User: How can a small protein grip a surface where hydrophobic side chains lie among charged ones, covering the former without stranding the latter away from water? The site is on precorrin-2 dehydrogenase from Listeria, and the binder is a 94-residue minibinder.

Target: MKYPIMLDITGKRVVIIGGGNVALRKIKGLIDTGADILVVAPHILPEIKAFDVRIKEEAYRTEHLEGAFMLFICTNNPEVNQMVLRDSKPDQLVNDTTEQANSHFFNMATVMKNDLLVGISTVGGNPGYAKKVKREIGQLVENIATEEIKNRNK

Starting design: SDDDEDRKVYVAETKDGKIRIVLIVDDDPDEDEIDLEIYVYTYKGGKRNRKLNKYIISVPKSEKKNVEKIFEKVVKVFEKKFGKKFKIRILKLN

Predicted structure:
Amino acid sequence: MKYPIMLDITGKRVVIIGGGNVALRKIKGLIDTGADILVVAPHILPEIKAFDVRIKEEAYRTEHLEGAFMLFICTNNPEVNQMVLRDSKPDQLVNDTTEQANSHFFNMATVMKNDLLVGISTVGGNPGYAKKVKREIGQLVENIATEEIKNRNK
Amino acid sequence: SDDDEDRKVYVAETKDGKIRIVLIVDDDPDEDEIDLEIYVYTYKGGKRNRKLNKYIISVPKSEKKNVEKIFEKVVKVFEKKFGKKFKIRILKLN
Repeated sequence: MKYPIMLDITGKRVVIIGGGNVALRKIKGLIDTGADILVVAPHILPEIKAFDVRIKEEAYRTEHLEGAFMLFICTNNPEVNQMVLRDSKPDQLVNDTTEQANSHFFNMATVMKNDLLVGISTVGGNPGYAKKVKREIGQLVENIATEEIKNRNK
Repeated sequence: SDDDEDRKVYVAETKDGKIRIVLIVDDDPDEDEIDLEIYVYTYKGGKRNRKLNKYIISVPKSEKKNVEKIFEKVVKVFEKKFGKKFKIRILKLN
């Protein structure tokens, strides 16, 4: 059983190796955390370049991991993925999106409204189930927030 | 993937760089609608004073050709809201 936590990564270096849709999804979850995000890939999606993140549009090199508190491995090149994993240090948190067995941590689906953050994990469930649960929880959170505002104004 | 060949990102910024609006199109082929994800950054100093607001607008797939016009309207709403003029640019996949 995995242990759910909220991790404060403000000012921490986060390195994302990969520049495709998986990297984009990770950035969307990281962009509001105050992390120092670096994205490294030979080809990086324009959506990623539009975010407030640092970009190195080049092939992976070992020095890209220097100073990283947290790193994400999300390329479509198994050789690069293995190289990044091999180059990582014991004090770096690794999320290998291509092989769960290599990861120290996993992202949860999140719903956020005002000062409420809800983390959602279906623990080995399929992606469709997690997406449905997130949608329904999101609606519930919206309904709660609406009722709270309505009650204050009465 | 080759289904991403028409990827575009719509960006608008104030001249002082203190407000940035980003529109990303999320086109799920299994859905009847597309989602327009709008990220609004406002900067009031260092990174701890940055605020990010996210908005999602779902439109029919037939509106995909009109996304640039929709973004122009969104920018005008925020020009009124912030009392500032934005410069629009479109980022394309290389």

Model: It needs close packing, along with partners for any polar groups it buries. Each trial below is compared with the best design so far. Structures and outcomes alike are computed, and none is measured in an assay.

User: How does Arg7→Ser alter the way the binder recognises the target?

Model: Predicted recognition worsens. From a binder loop, Arg7 hydrogen-bonds to the target's Asn21, lies against Leu45 and forms a salt bridge with Glu47. Serine is probably too short to do that work, and the variant has no reliably modelled placement.

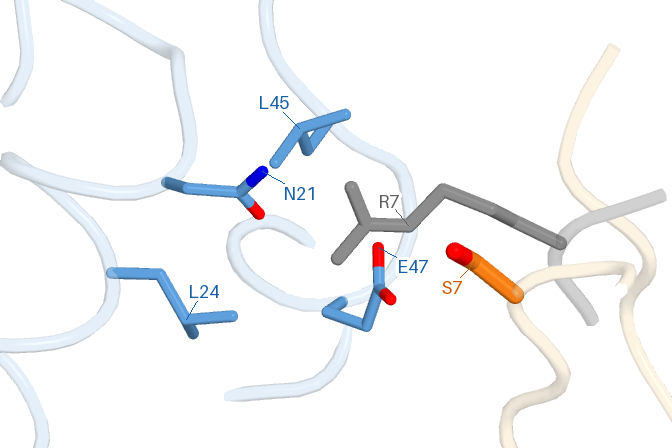
Arg7→Ser, with the old side chain gray, the new one orange, and target Asn21, Leu24, Leu45 and Glu47 blue. In every panel, a dashed line is a polar contact in that particular model; the text follows the consensus of the predictions, so the two can differ.

User: Characterise the effect of Ile24→Trp with Tyr39→Met on binding.

Model: Unfavourable: binding is expected to suffer. Both original strand residues rest on the target's Phe51, and Ile24 also meets its Glu47. The variant's position is uncertain. Tryptophan may crowd the patch, or methionine may replace the ring poorly, but this trial cannot separate them.

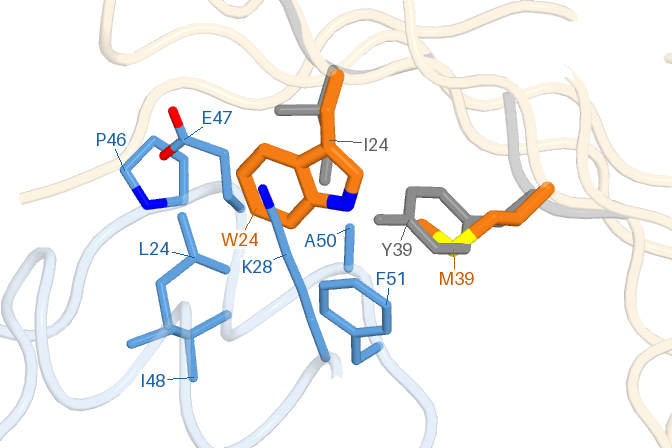
Ile24→Trp and Tyr39→Met, laid onto the earlier design's pose, near target Lys28, Glu47, Ala50 and Phe51.

User: Is the Arg50→Phe variant going to bind the target worse?

Model: No, it is predicted to bind better, and the mutation is carried forward. On the binder's fourth strand, Arg50 hydrogen-bonds to the backbone of target Ile31 and pairs with Asp52. Phenylalanine simply lies against Asp52, but new hydrogen bonds appear, from binder Tyr41 to that aspartate's backbone and from binder Arg48 to Asp52 and the Val53 backbone. The benefit may come through these neighbours.

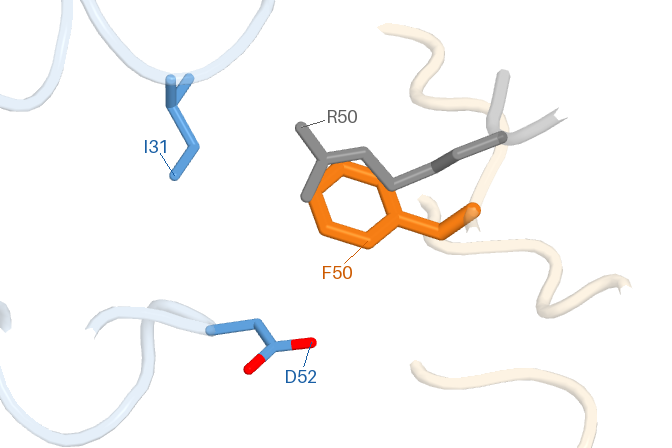
Arg50→Phe beside target Ile31 and Asp52.

User: How does Leu93→Pro alter recognition?

Model: It improves in the prediction, so Pro93 joins the best design so far. In this loop near the binder's end, both residues sit against the target's Pro46, so the contacts do not explain the gain.

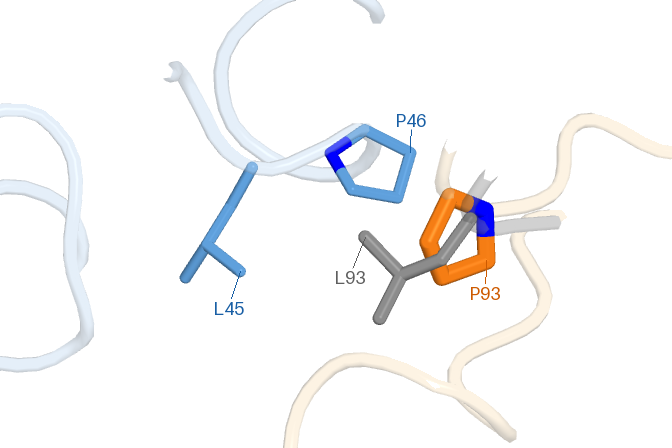
Leu93→Pro beside target Leu45 and Pro46.

User: What is the effect of Arg7→Ser on this new background?

Model: Unfavourable again: modelled binding suffers. Arginine engages the target's Asn21, Leu45 and Glu47, whereas serine only grazes Glu47. That suggests the position needs reach as well as polarity.

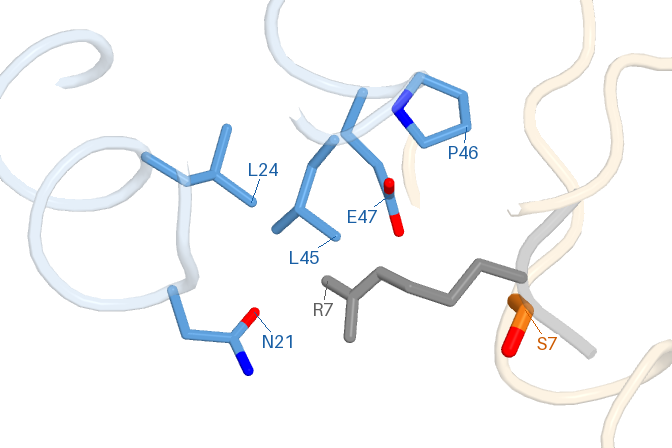
Arg7→Ser among target Asn21, Leu45, Pro46 and Glu47.

User: Will Asp28→Glu with Leu52→Asp bind worse?

Model: Yes, far worse by prediction. Beforehand, the binder's loop residue Asp28 pairs with target Lys131, and its strand residue Leu52 covers target Ile31. Afterwards, no dependable arrangement emerges. Putting a carboxylate against isoleucine is plausibly costly, although the longer acid at position 28 may contribute.

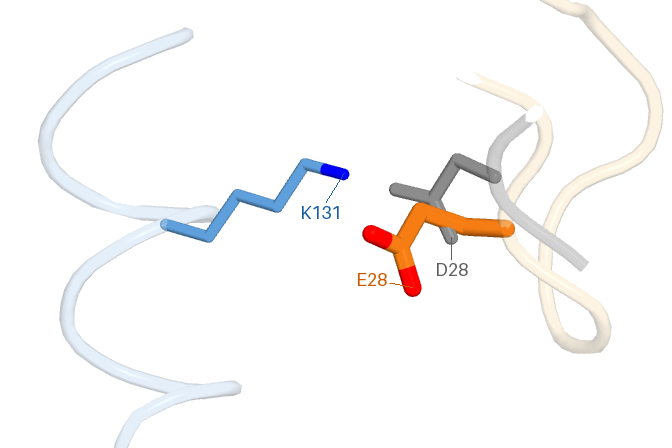
Asp28→Glu beside target Lys131.

User: What does Asp26→Ile do to recognition?

Model: Computed recognition worsens. On the binder's second strand, either residue only brushes the target's Lys28, but nearby Ile24 loses its packing against target Phe51. The cost may therefore be indirect.

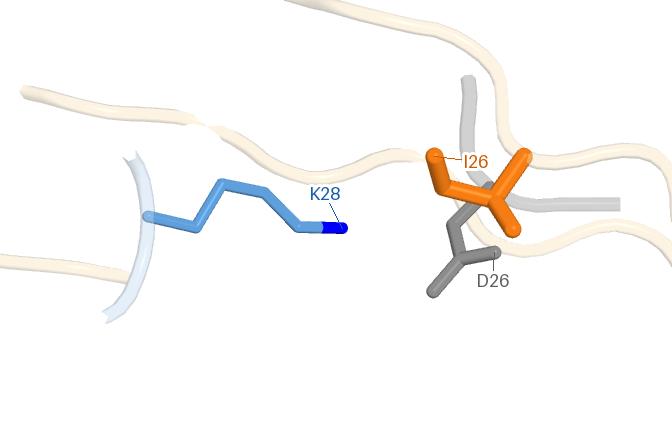
Asp26→Ile beside target Lys28.

User: Characterise the effect of Arg48→Ile.

Model: Strongly unfavourable for predicted binding. The binder's loop arginine holds target Asp52 through a salt bridge and a backbone hydrogen bond, and also bonds to the backbone of Val53. Isoleucine keeps no lasting contact, and binder Phe50 leaves Asp52 too. A new salt bridge from binder Lys54 to target Asp32 apparently cannot compensate.

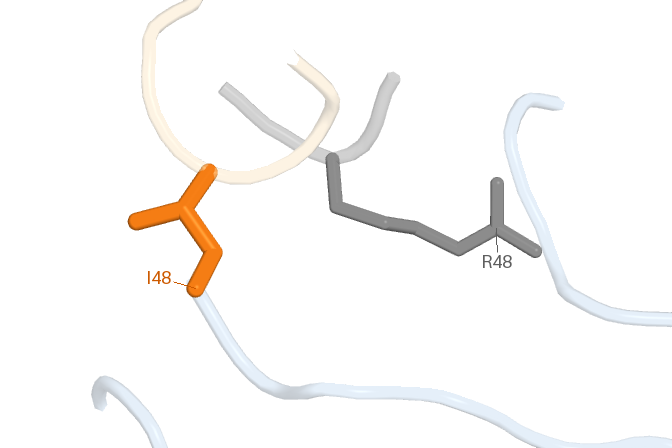
Arg48→Ile, with the old binder laid onto the new pose and no target residue close enough to draw.

User: Is a variant with Asp4→Tyr and Asp30→Gln going to bind worse?

Model: Yes, it is expected to bind far worse. Neither loop aspartate has a steady partner on the target, nor does Gln30. Tyr4 gains packing against target Leu45, but binder Asp28 loses target Lys131, and binder Tyr41 loses its hold on target Asp52. Those losses may outweigh the new contact, though neither mutation can be singled out.

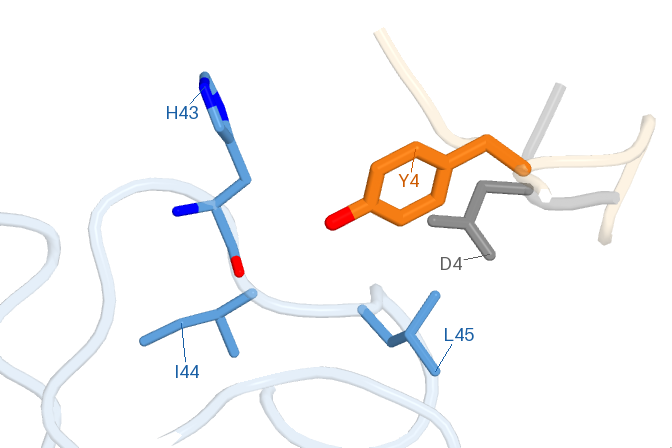
Asp4→Tyr beside target His43, Ile44 and Leu45.

User: How do Arg7→Ala and Asp28→Glu together alter recognition?

Model: It is predicted to worsen. Alanine gives up the arginine's contacts with target Asn21, Leu45 and Glu47, echoing the serine trials. Glu28 keeps its charge yet scarcely meets target Lys131, so that salt bridge goes too. Either loss could matter.

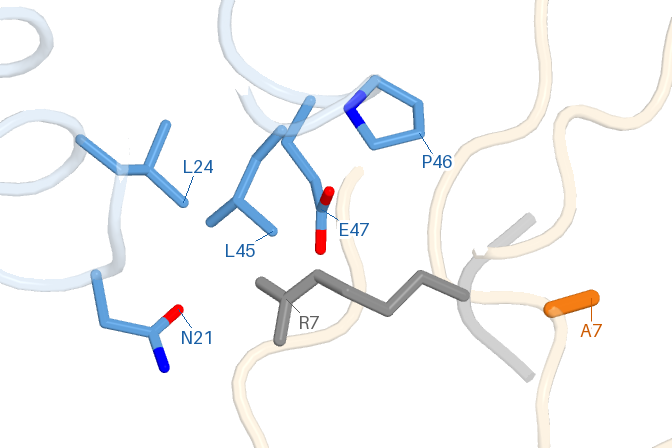
Arg7→Ala among target Asn21, Leu45, Pro46 and Glu47.

User: What effect does Arg48→Glu have on binding?

Model: An unfavourable one in the prediction. The links to target Asp52 and Val53 vanish, as does the packing of binder Phe50 on Asp52. Glutamate may repel that aspartate, but uncharged isoleucine fares worse still, so losing arginine's interactions is the likelier common cause.

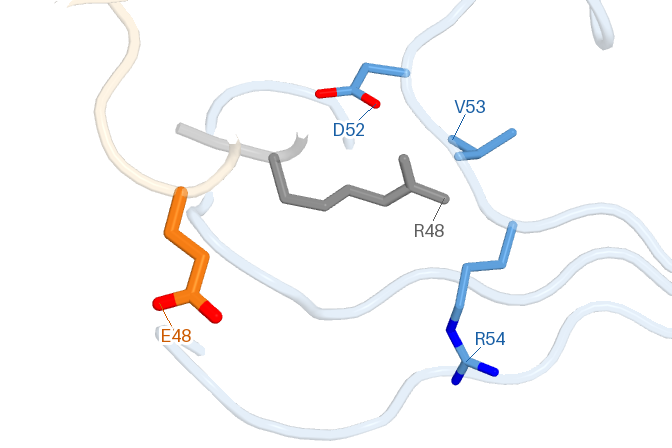
Arg48→Glu beside target Asp52, Val53 and Arg54.

User: Will the Val9→Asn variant bind worse?

Model: Yes, far worse as modelled. Val9, on the binder's first strand, nestles against the target's Pro46 and Glu47. With asparagine, the binder cannot be placed with confidence. Burying an amide without hydrogen-bond partners is a possible reason.

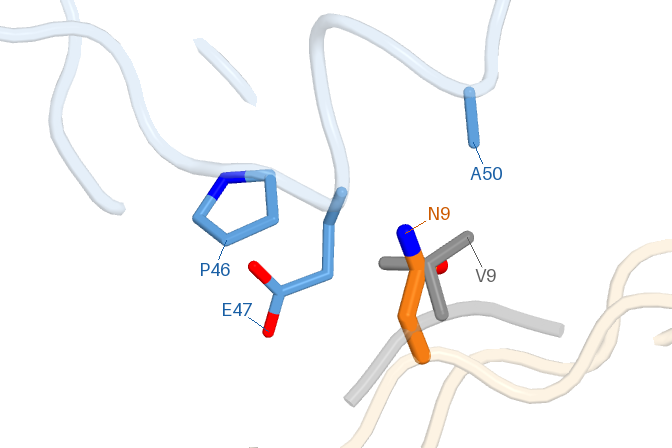
Val9→Asn beside target Pro46, Glu47 and Ala50.

User: How does Arg20→Leu change recognition?

Model: Predicted recognition worsens. From the binder's second strand, Arg20 hydrogen-bonds to the backbone of target Ala50. Leucine's side chain has no donor and only skims Ala50, while binder Val22 loses its packing there. The hydrogen bond may help seat this strand.

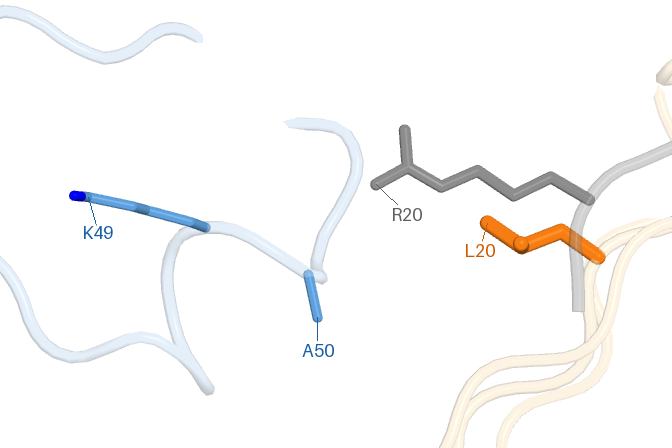
Arg20→Leu beside target Lys49 and Ala50.

User: Characterise the effect of Val9→Ala with Pro93→Ser.

Model: Strongly favourable: predicted binding improves greatly, and both mutations are carried forward. Ala9 still meets target Glu47 but no longer Pro46, and Ser93 only grazes Pro46, where proline rested. Meanwhile, binder Arg7 gains packing on Pro46, and binder Leu91 on target Lys49. Smaller side chains may let their neighbours settle closer, but neither mutation is tested alone.

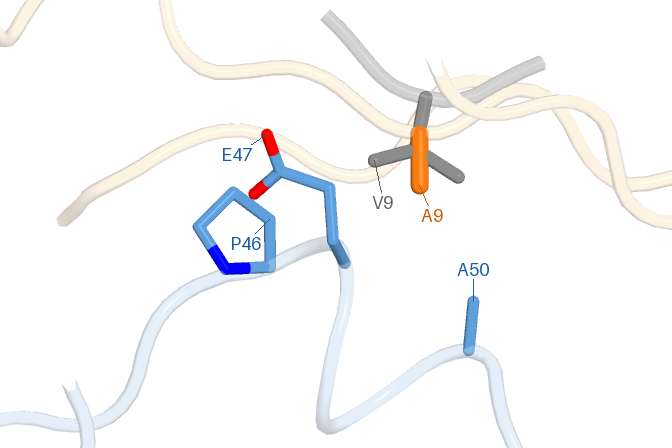
Val9→Ala beside target Pro46, Glu47 and Ala50.

User: Is Lys8→Glu with Phe50→Trp going to bind worse?

Model: No, about equally in the prediction, and neither is kept. On the first strand, binder residue 8 stays at the fringe of target Pro46 and Glu47 with either charge. Tryptophan lies on target Asp52 as phenylalanine does. Binder Ser93 gains packing on Pro46, without evident benefit overall.

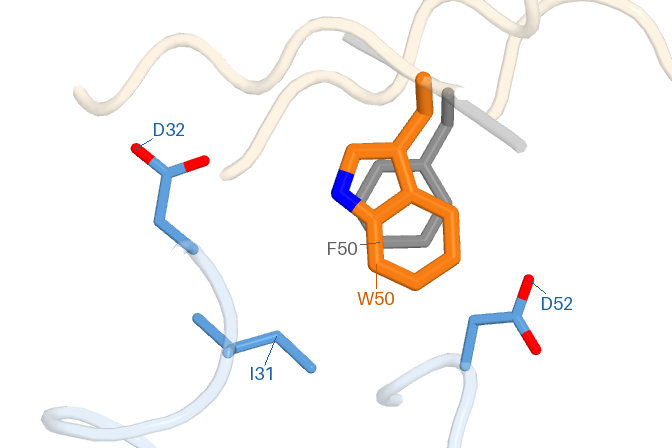
Phe50→Trp beside target Ile31, Asp32 and Asp52.

User: How does Tyr41→Phe alter recognition?

Model: Computed recognition is essentially unchanged, so the binder retains Tyr41 on its third strand. Without the hydroxyl, the ring gives up its hydrogen bond and packing with target Asp52 and lies against Ile31 and Phe51 instead. Hydrophobic contact seems to offset the loss.

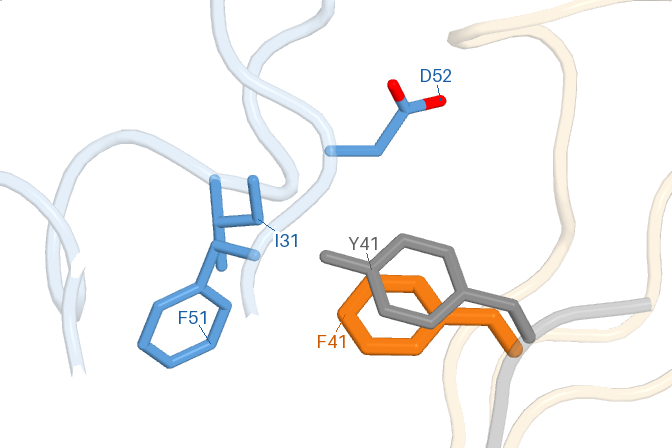
Tyr41→Phe beside target Ile31, Phe51 and Asp52.

User: What is the effect of Arg20→Pro with Tyr39→Trp?

Model: Very unfavourable: expected binding suffers greatly. Proline loses the hydrogen bond to target Ala50 and, lacking a backbone NH, may distort the strand. Trp39 spreads from target Phe51 to Lys28 and Ile31 as well, but binder Tyr41 loses its contacts with target Asp52. Either mutation could be responsible.

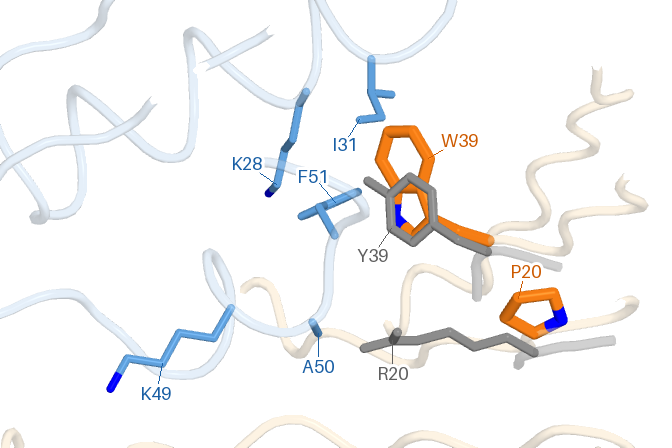
Tyr39→Trp and Arg20→Pro among target Lys28, Ile31, Lys49, Ala50 and Phe51.

User: Will the Lys47→Arg variant bind worse?

Model: No, it is predicted to bind about equally, and the best design so far stands. This binder loop position keeps its positive charge and has no persistent contact with the target in either form.

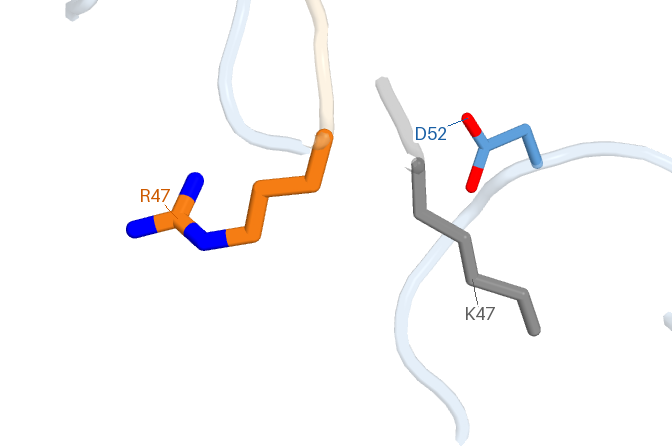
Lys47→Arg with target Asp52.

User: Which design comes out best overall?

Model: The one carrying Val9→Ala, Arg50→Phe and Leu93→Ser, with position 93 reached by way of proline. It is predicted to bind far better than the start, and its interface is confidently modelled.

Its sequence: SDDDEDRKAYVAETKDGKIRIVLIVDDDPDEDEIDLEIYVYTYKGGKRNFKLNKYIISVPKSEKKNVEKIFEKVVKVFEKKFGKKFKIRILKSN

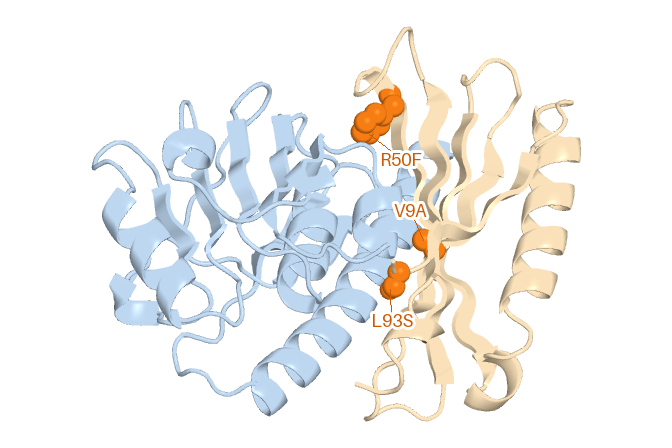
The whole complex, with the target pale blue, the binder pale orange and side chains that differ from the start as orange spheres.

User: What does this target want from a binder?

Model: The predictions favour arginine at three binder positions: Arg7 for the target's Asn21, Leu45, Pro46 and Glu47, Arg20 for the backbone of its Ala50, and Arg48 for its Asp52. Near that aspartate they also favour aromatic rings, with phenylalanine or apparently tryptophan at binder position 50, and tyrosine or phenylalanine at 41. Facing target Pro46 and Glu47, the small pair Ala9 and Ser93 does best.

The favoured design also keeps binder Ile24 and Tyr39 on target Phe51, and binder Leu52 on target Ile31, though these are only changed in paired mutations. Acids meet the target's lysines, with binder Glu37 at Lys28 and binder Glu31, in place of Asp28, at Lys131.

The predictions disfavour replacing those three arginines, putting asparagine at binder position 9 or putting isoleucine at 26. Paired mutations also cast doubt on an acid at 52, proline within a strand and tryptophan against target Phe51. A new contact is a poor guide by itself, since several variants gain one while losing established interactions and are predicted to bind worse.